# Substitutions in a minibinder against a Nocardia DUF4254 protein

The target is a DUF4254 domain-containing protein from Nocardia, possibly just one domain of it. Its site is a mostly helical surface where aromatic and aliphatic side chains lie among charged ones.

Target sequence: MYTVTAMSATTPFPSCEELLSAVRGHRISAHPLTGLAREFGRMHRRQLHLDEPADRRHRNALIRRVDEWVANHLPPPHPASTLHPESMGTVIDRLAETQVLAFHLLMTIEPSHPSVHKAWYQLAELRDNYTDLTTAVTHRALRLPCTPIP

Starting binder, 86 residues: MSEEKKALILIYVFLLELFAPDLKDDPERREKVLKEAEEIKKNADKITEEEVREKMIDLMRNNFDFDPEEAKFFDKKAEEIRKSWK

A model of the two together, with the target as the first chain:
Amino acid sequence: MYTVTAMSATTPFPSCEELLSAVRGHRISAHPLTGLAREFGRMHRRQLHLDEPADRRHRNALIRRVDEWVANHLPPPHPASTLHPESMGTVIDRLAETQVLAFHLLMTIEPSHPSVHKAWYQLAELRDNYTDLTTAVTHRALRLPCTPIP
Amino acid sequence: MSEEKKALILIYVFLLELFAPDLKDDPERREKVLKEAEEIKKNADKITEEEVREKMIDLMRNNFDFDPEEAKFFDKKAEEIRKSWK
């Protein structure tokens, strides 16, 4: 017997693995948030690898689109839920930026350098935090900061 | 084993596990990647630092869906790293 709490049907969010795959450019998931993660990944890669100028308006627009999706696709927060300090858009942006940086460092400095280890440790930590956050939001123990509905 | 080699092996194993979901449509290859991660953990003393670095370069090249400009950047950096191994 399949239960909502046991498998992928237990959460409206993509897995961290699907999200990070999308950040690397892959299209293994049709989830709308993975499409946005792919855009975050490309933006961060082009800034870091190709020296494209930072585009704060574009970054903020992507964050807003994630937060709008969240606001429109989750049930109303439980009255007793705790407010998480970051929006989902901010979380996904940081995951994307951190993964892109971690890979960039492996190609641009000696892989045994302590900075490389720190970047990869940070990425692993953010993966665990995303998984915990989406679980807690799905079970309504936490709520995400609201994006104003247009 | 040196701390440098330990760090490279841990990173490589992590990359293999990170890469496996990208192979959603190729379960045989996904299984081979996960088996390689286990094999590397068990046999860390049998692989050289240079071999791990080459494996990392190859894996990273295949772990991103680079556009042509990004691919050119990556390939240039990979060649620079390989030349440093002379």

Every structure and binding effect here is computed, not measured. Each trial modifies the current lead, initially the starting binder.

## Trial 1: p.Leu10Trp

Q: Were the binder to carry p.Leu10Trp, how would it fare against the target?

A: It is predicted to do better. Binder Leu10, in helix 1, has no lasting target contact, whereas tryptophan lies against target His117, Trp120, Tyr121 and Ala124. Its broad ring probably covers an aromatic patch that leucine leaves open. This becomes the current lead.

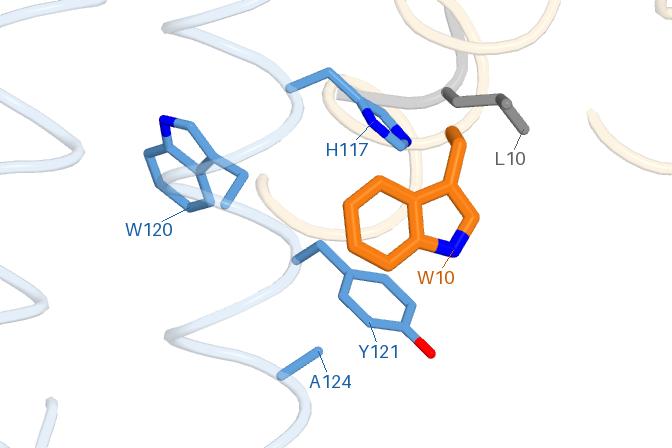
p.Leu10Trp with target His117, Trp120, Tyr121 and Ala124; close-ups show old side chains gray, new ones orange and target residues blue. Each close-up shows one of several predicted models, with close polar atoms joined by dashes; the discussion ignores those that don't recur across predictions.

## Trial 2: p.Met60Tyr

Q: With p.Met60Tyr, would the complex be more or less stable?

A: Less stable, by prediction. In helix 3, binder Met60 rests on target Phe103, Leu106 and Met107; tyrosine loses Leu106. A flexible chain probably follows this hydrophobic surface better than a rigid ring. Methionine stays.

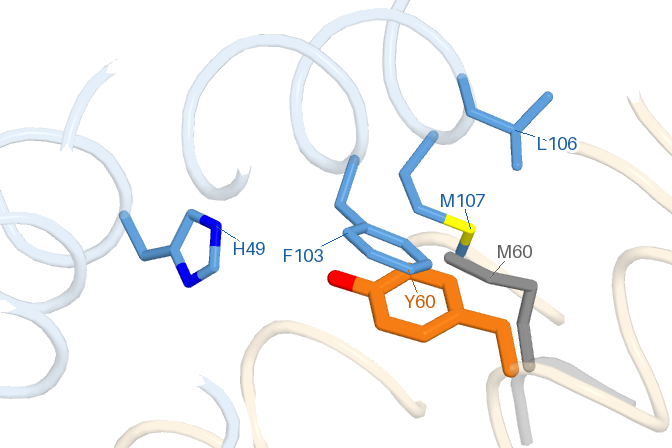
p.Met60Tyr with target His49, Phe103, Leu106 and Met107.

## Trial 3: p.Ile11Val + p.Phe64Arg

Q: Before ordering p.Ile11Val + p.Phe64Arg, should we expect binding to suffer?

A: No, the pair is predicted to be essentially neutral. In helix 1, binder Val11 keeps target Trp120 and trades Val116 for Leu106 and His117. Loop position 64 gives up target Arg24, Arg45 and Phe103, but binder Phe66 picks up Arg45, perhaps compensating. Neither substitution is kept.

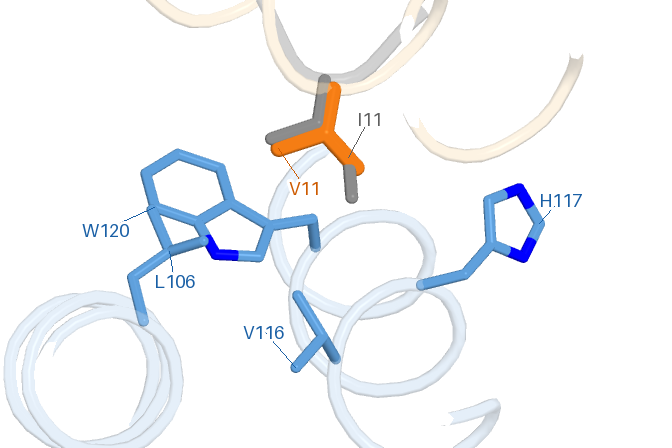
p.Ile11Val with target Leu106, Val116, His117 and Trp120.

## Trial 4: p.Pro21Gly + p.Arg30Lys

Q: Does p.Pro21Gly + p.Arg30Lys leave binding unchanged?

A: No, predicted binding goes up. In helix 1, binder Pro21 leans on target Glu17, which glycine only grazes. In helix 2, Lys30 forms a salt bridge to that glutamate, where Arg30 had no stable contact. Binder Lys24 also pairs with target Glu18. Charge pairing may explain the gain, though neither substitution is tested alone. Both are carried forward.

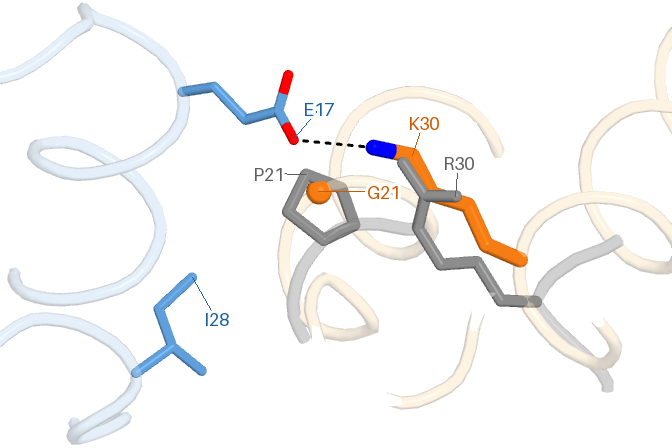
p.Pro21Gly + p.Arg30Lys with target Glu17 and Ile28.

## Trial 5: p.Leu18Ile

Q: How would a binder carrying p.Leu18Ile compare with the current lead?

A: It is predicted to do worse. Binder Leu18, in helix 1, touches target Phe103 and Trp120, and its backbone hydrogen-bonds to target Arg24. Isoleucine retains only Trp120. The two residues are isomers, so branching next to the backbone probably spoils the fit. Leucine stays.

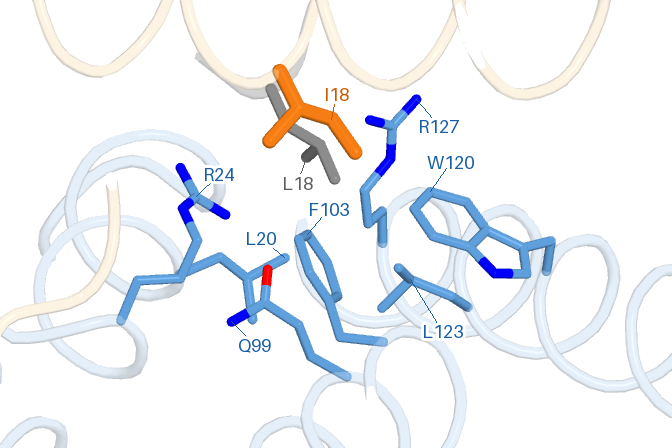
p.Leu18Ile with target Leu20, Arg24, Gln99, Phe103, Trp120, Leu123 and Arg127.

## Trial 6: p.Leu15Ala + p.Phe66Gln

Q: Would p.Leu15Ala + p.Phe66Gln make the complex more or less stable?

A: About equally stable, in the model. Alanine at binder position 15, in helix 1, keeps target Trp120 but loses Phe103, and loop residue Gln66 leaves target Arg45. The contacts do not explain why these losses go unpunished. The current lead stands.

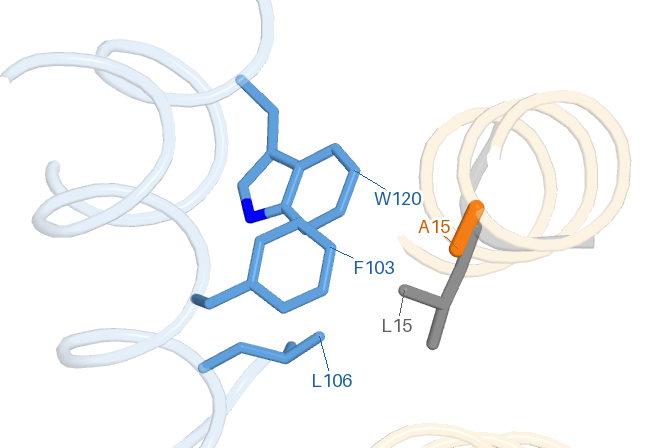
p.Leu15Ala with target Phe103, Leu106 and Trp120.

## Trial 7: p.Lys24Gln

Q: Before p.Lys24Gln goes on the order sheet, does it hurt binding?

A: No, it is predicted to help. This binder loop residue exchanges a salt bridge with target Glu18 for a hydrogen bond to target Glu17 and packing against Ile28. Elsewhere, binder Glu17 pairs with target Arg127. Exposed salt bridges often contribute little, so a neutral amide that both bonds and packs may suit this edge better. Gln24 joins the current lead.

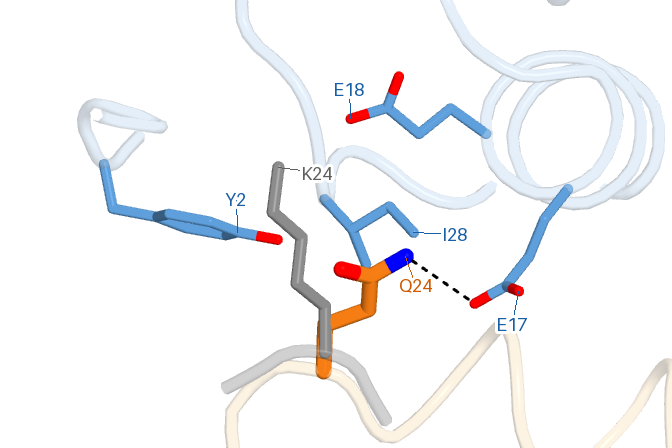
p.Lys24Gln with target Tyr2, Glu17, Glu18 and Ile28.

## Trial 8: p.Arg53Ser

Q: Does binding stay the same with p.Arg53Ser?

A: Yes, it is predicted to be about unchanged. Binder Arg53, in helix 3, makes a salt bridge to target Glu110 and a hydrogen bond to Ser112; serine makes neither. New contacts elsewhere, including a hydrogen bond from binder Lys77 to the backbone of target Leu106, may offset the loss. Arginine is retained.

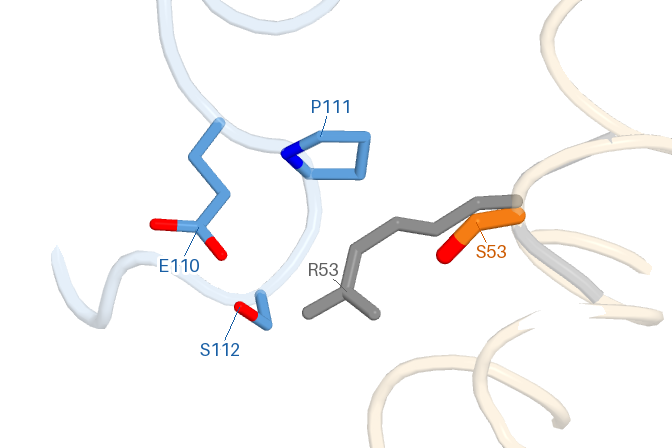
p.Arg53Ser with target Glu110, Pro111 and Ser112.

## Trial 9: p.Leu18Phe

Q: Were the binder to carry p.Leu18Phe, how would it fare?

A: Far worse, by prediction. The ring meets target Leu20, Leu123 and Arg127, abandoning leucine's contacts with Phe103 and Trp120 and the backbone bond to Arg24. Binder Glu4 also ends up near the like-charged target Glu110. The ring seems unable to sit where leucine does, and it is not kept.

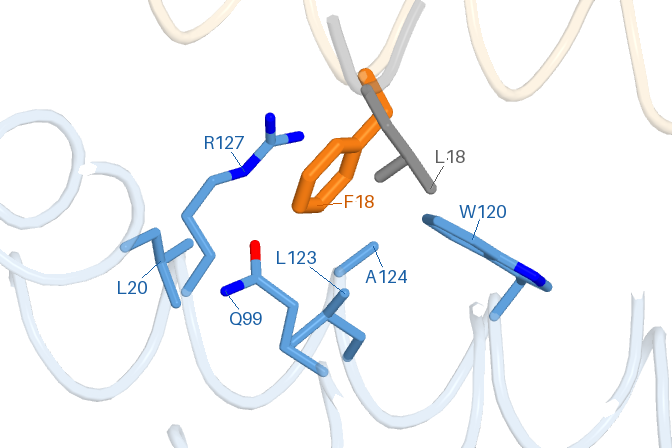
p.Leu18Phe, with the old binder laid onto the new pose, beside target Leu20, Gln99, Trp120, Leu123, Ala124 and Arg127.

## Trial 10: p.Trp10Arg + p.Glu49Asp

Q: With p.Trp10Arg + p.Glu49Asp, does the complex gain or lose stability?

A: It is predicted to lose stability. Binder Arg10 only brushes target His117, giving up tryptophan's hold on Trp120, Tyr121 and Ala124. In helix 3, Asp49 loses a marginal contact with target Ser112. Uncovering the aromatic patch is the likelier cause, although the substitutions are not separated. Both are dropped.

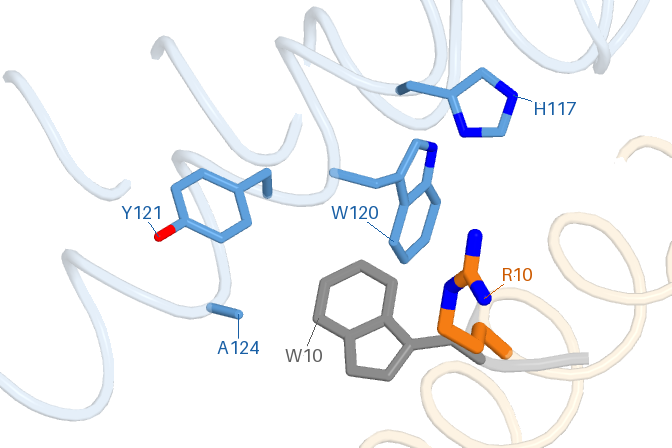
p.Trp10Arg with target His117, Trp120, Tyr121 and Ala124.

## Trial 11: p.Leu18Tyr

Q: If we order p.Leu18Tyr, should we expect it to hurt binding?

A: Yes, predicted binding suffers. Tyrosine keeps target Phe103 and Trp120, adds Leu123 and Arg127, and hydrogen-bonds to Gln99. However, the backbone bond to target Arg24 disappears, and binder Trp10 loses target Trp120. The ring probably wins its contacts by unsettling helix 1. Leucine stays.

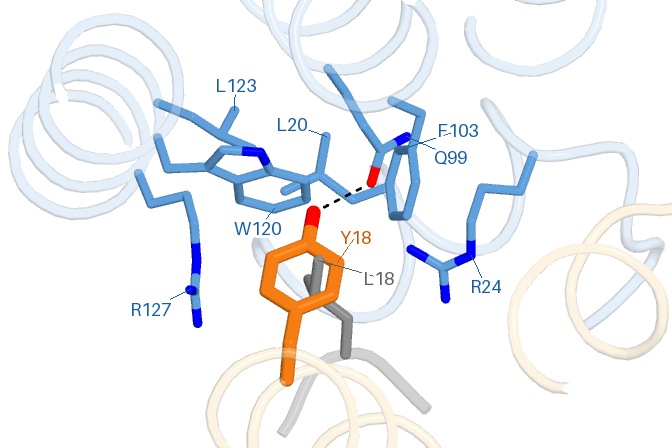
p.Leu18Tyr with target Leu20, Arg24, Gln99, Phe103, Trp120, Leu123 and Arg127.

## Trial 12: p.Asp65Leu

Q: Does p.Asp65Leu leave binding unchanged?

A: Yes, essentially, in the model. Binder loop residue Asp65 touches target His26, while leucine touches Met107 instead. The loop seems able to swap one partner for another at little cost. The current lead stands.

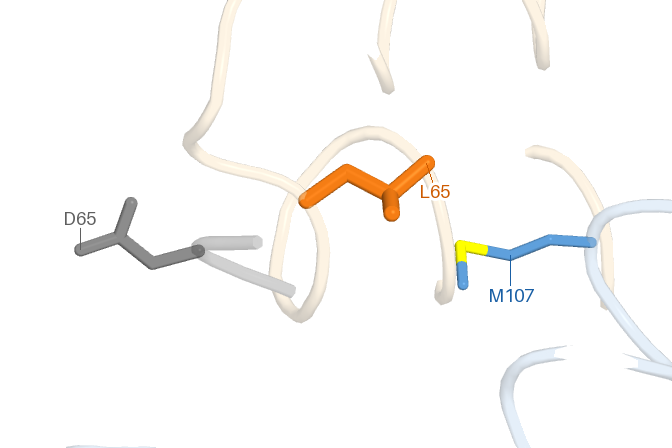
p.Asp65Leu, with the old binder laid onto the new pose, beside target Met107.

## Trial 13: p.Gly21Leu + p.Glu69Ile

Q: How would p.Gly21Leu + p.Glu69Ile fare against the current lead?

A: It is predicted to do far worse. Binder Leu21 presses against target Glu17, which glycine only grazes and which now loses its salt bridge to binder Lys30. In helix 4, Ile69 keeps target Leu50 but cannot reproduce glutamate's bridge to Arg46. Binder Glu17 also parts from target Arg127. Hydrophobic groups probably suit these charged surroundings poorly, but the blame cannot be divided. Neither is kept.

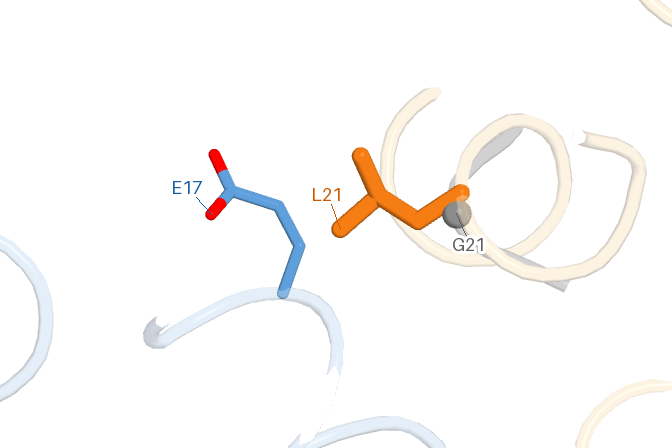
p.Gly21Leu with target Glu17.

## Trial 14: p.Leu8Gly

Q: If p.Leu8Gly went in, would the complex be more or less stable?

A: Less stable, by prediction. Binder Leu8, in helix 1, rests on target Pro111 and Ser112, and glycine loses both. Glycine also tends to destabilize helices, which may add to the cost. Leucine is retained.

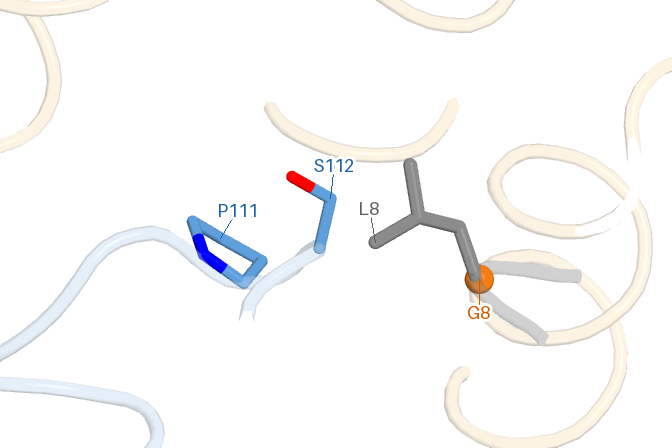
p.Leu8Gly with target Pro111 and Ser112.

## Trial 15: p.Leu18Arg + p.Asp65Ile

Q: Before we order p.Leu18Arg + p.Asp65Ile, does the pair hurt binding?

A: Yes, predicted binding suffers greatly. Binder Arg18 loses target Arg24, Phe103 and Trp120 and lies against the like-charged Arg127. Ile65 loses target His26, and the whole binder shifts. Since leucine is tolerated at 65, repulsion and lost packing at 18 are the likelier causes, though not isolated. Both substitutions are dropped.

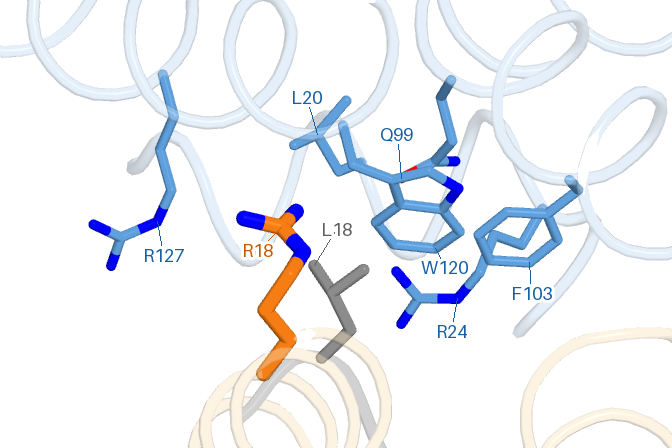
p.Leu18Arg with target Leu20, Arg24, Gln99, Phe103, Trp120 and Arg127.

## Trial 16: p.Trp10Phe + p.Phe14Asn

Q: Is binding unchanged by p.Trp10Phe + p.Phe14Asn?

A: Yes, it is predicted to be about the same. Binder Phe10 loses target His117 but still covers Trp120, Tyr121 and Ala124. A turn further along helix 1, Asn14 loses target Leu123 and Ala124, keeps Trp120, and hydrogen-bonds to Arg127, against which Phe14 packs. The smaller ring may suffice, and the polar bond may replace lost packing. The current lead stands.

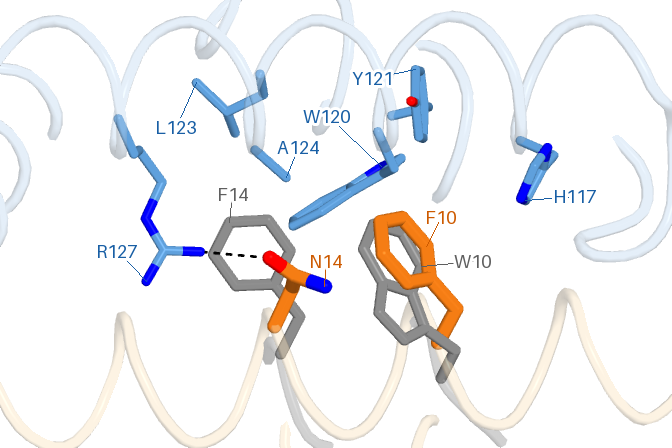
p.Trp10Phe + p.Phe14Asn with target His117, Trp120, Tyr121, Leu123, Ala124 and Arg127.

## Trial 17: p.Leu18Met

Q: Were the binder to carry p.Leu18Met, how would it compare?

A: It is predicted to be on par with the current lead. Methionine preserves the backbone bond to target Arg24 and the packing on Phe103 and Trp120, and also reaches Gln99. Its flexible chain apparently mimics leucine. The salt bridges from binder Glu17 and Lys30 vanish, suggesting that neither is essential. Leucine stays.

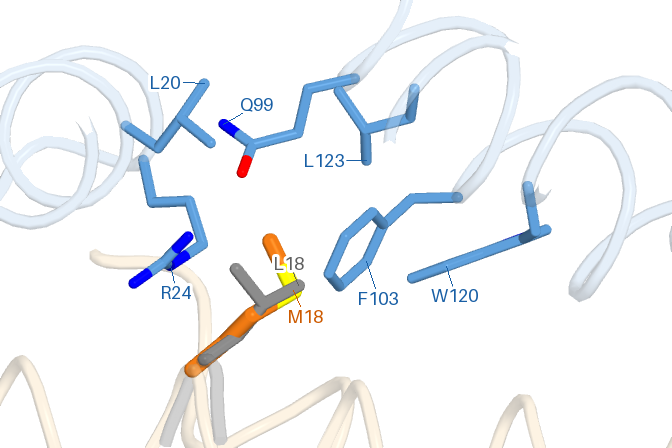
p.Leu18Met with target Leu20, Arg24, Gln99, Phe103, Trp120 and Leu123.

## Trial 18: p.Phe19Leu + p.Phe73Ala

Q: With p.Phe19Leu + p.Phe73Ala, would the complex be more or less stable?

A: More stable, by prediction. Binder position 19, in helix 1, has no lasting target contact with either residue. In helix 4, Phe73 touches target His49, whereas alanine meets Thr108. Binder Met56, Phe66 and Asp67 gain target Pro111, Met107 and His49, respectively. Removing bulk may let this side settle against the target, but neither substitution can be credited alone. Both are carried forward.

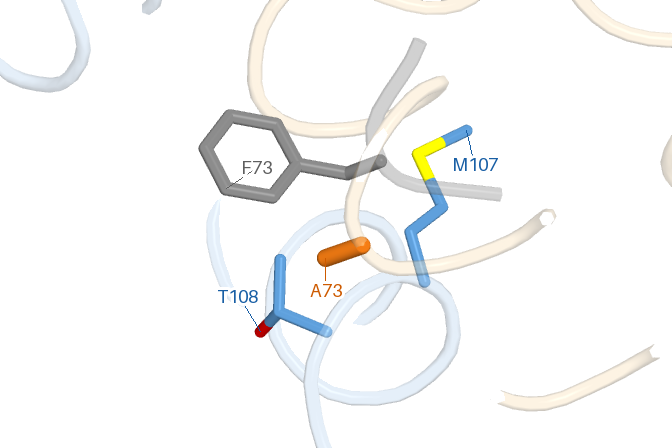
p.Phe73Ala, with the old binder laid onto the new pose, beside target Met107 and Thr108.

## The resulting design

The best design overall carries p.Leu10Trp + p.Phe19Leu + p.Pro21Gly + p.Lys24Gln + p.Arg30Lys + p.Phe73Ala. It is predicted to bind far better than the starting binder, and its interface is modelled with confidence.

Final sequence: MSEEKKALIWIYVFLLELLAGDLQDDPERKEKVLKEAEEIKKNADKITEEEVREKMIDLMRNNFDFDPEEAKAFDKKAEEIRKSWK

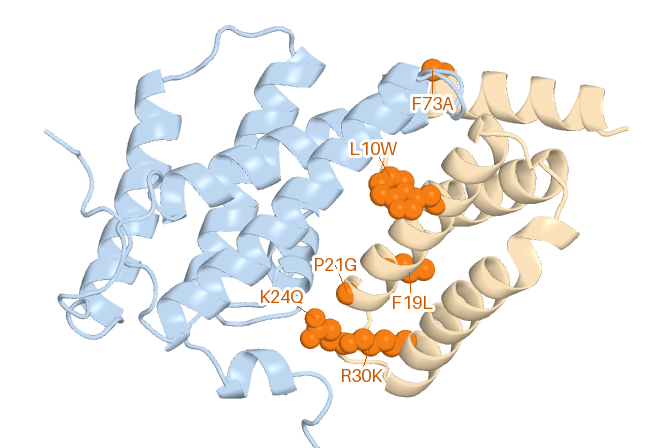
The final complex, with the target pale blue, the binder pale orange and side chains that differ from the start as orange spheres.

## What this target wants

The predictions favor a binder whose helix 1 covers the surface around target Trp120 and Phe103. Binder position 10 does best with an aromatic ring, and position 8 with a side chain such as leucine that reaches target Pro111. Position 18 is the most demanding of those tested: leucine and methionine preserve both the packing and the backbone bond to target Arg24. In helix 3, methionine suits position 60, over target Phe103, Leu106 and Met107.

At the edges, the predictions favor glutamine at binder position 24 and, as pairs, Gly21 with Lys30 and Leu19 with Ala73. Positions 53 and 65 tolerate change, as do 11, 14, 15, 64 and 66 in the combinations tried.

The predictions argue against isoleucine or rings at binder position 18, tyrosine at 60 and glycine at 8. On evidence from paired substitutions, they also disfavor arginine at 10 or 18, and hydrophobic residues placed together at 21 and 69, beside the target's charged groups.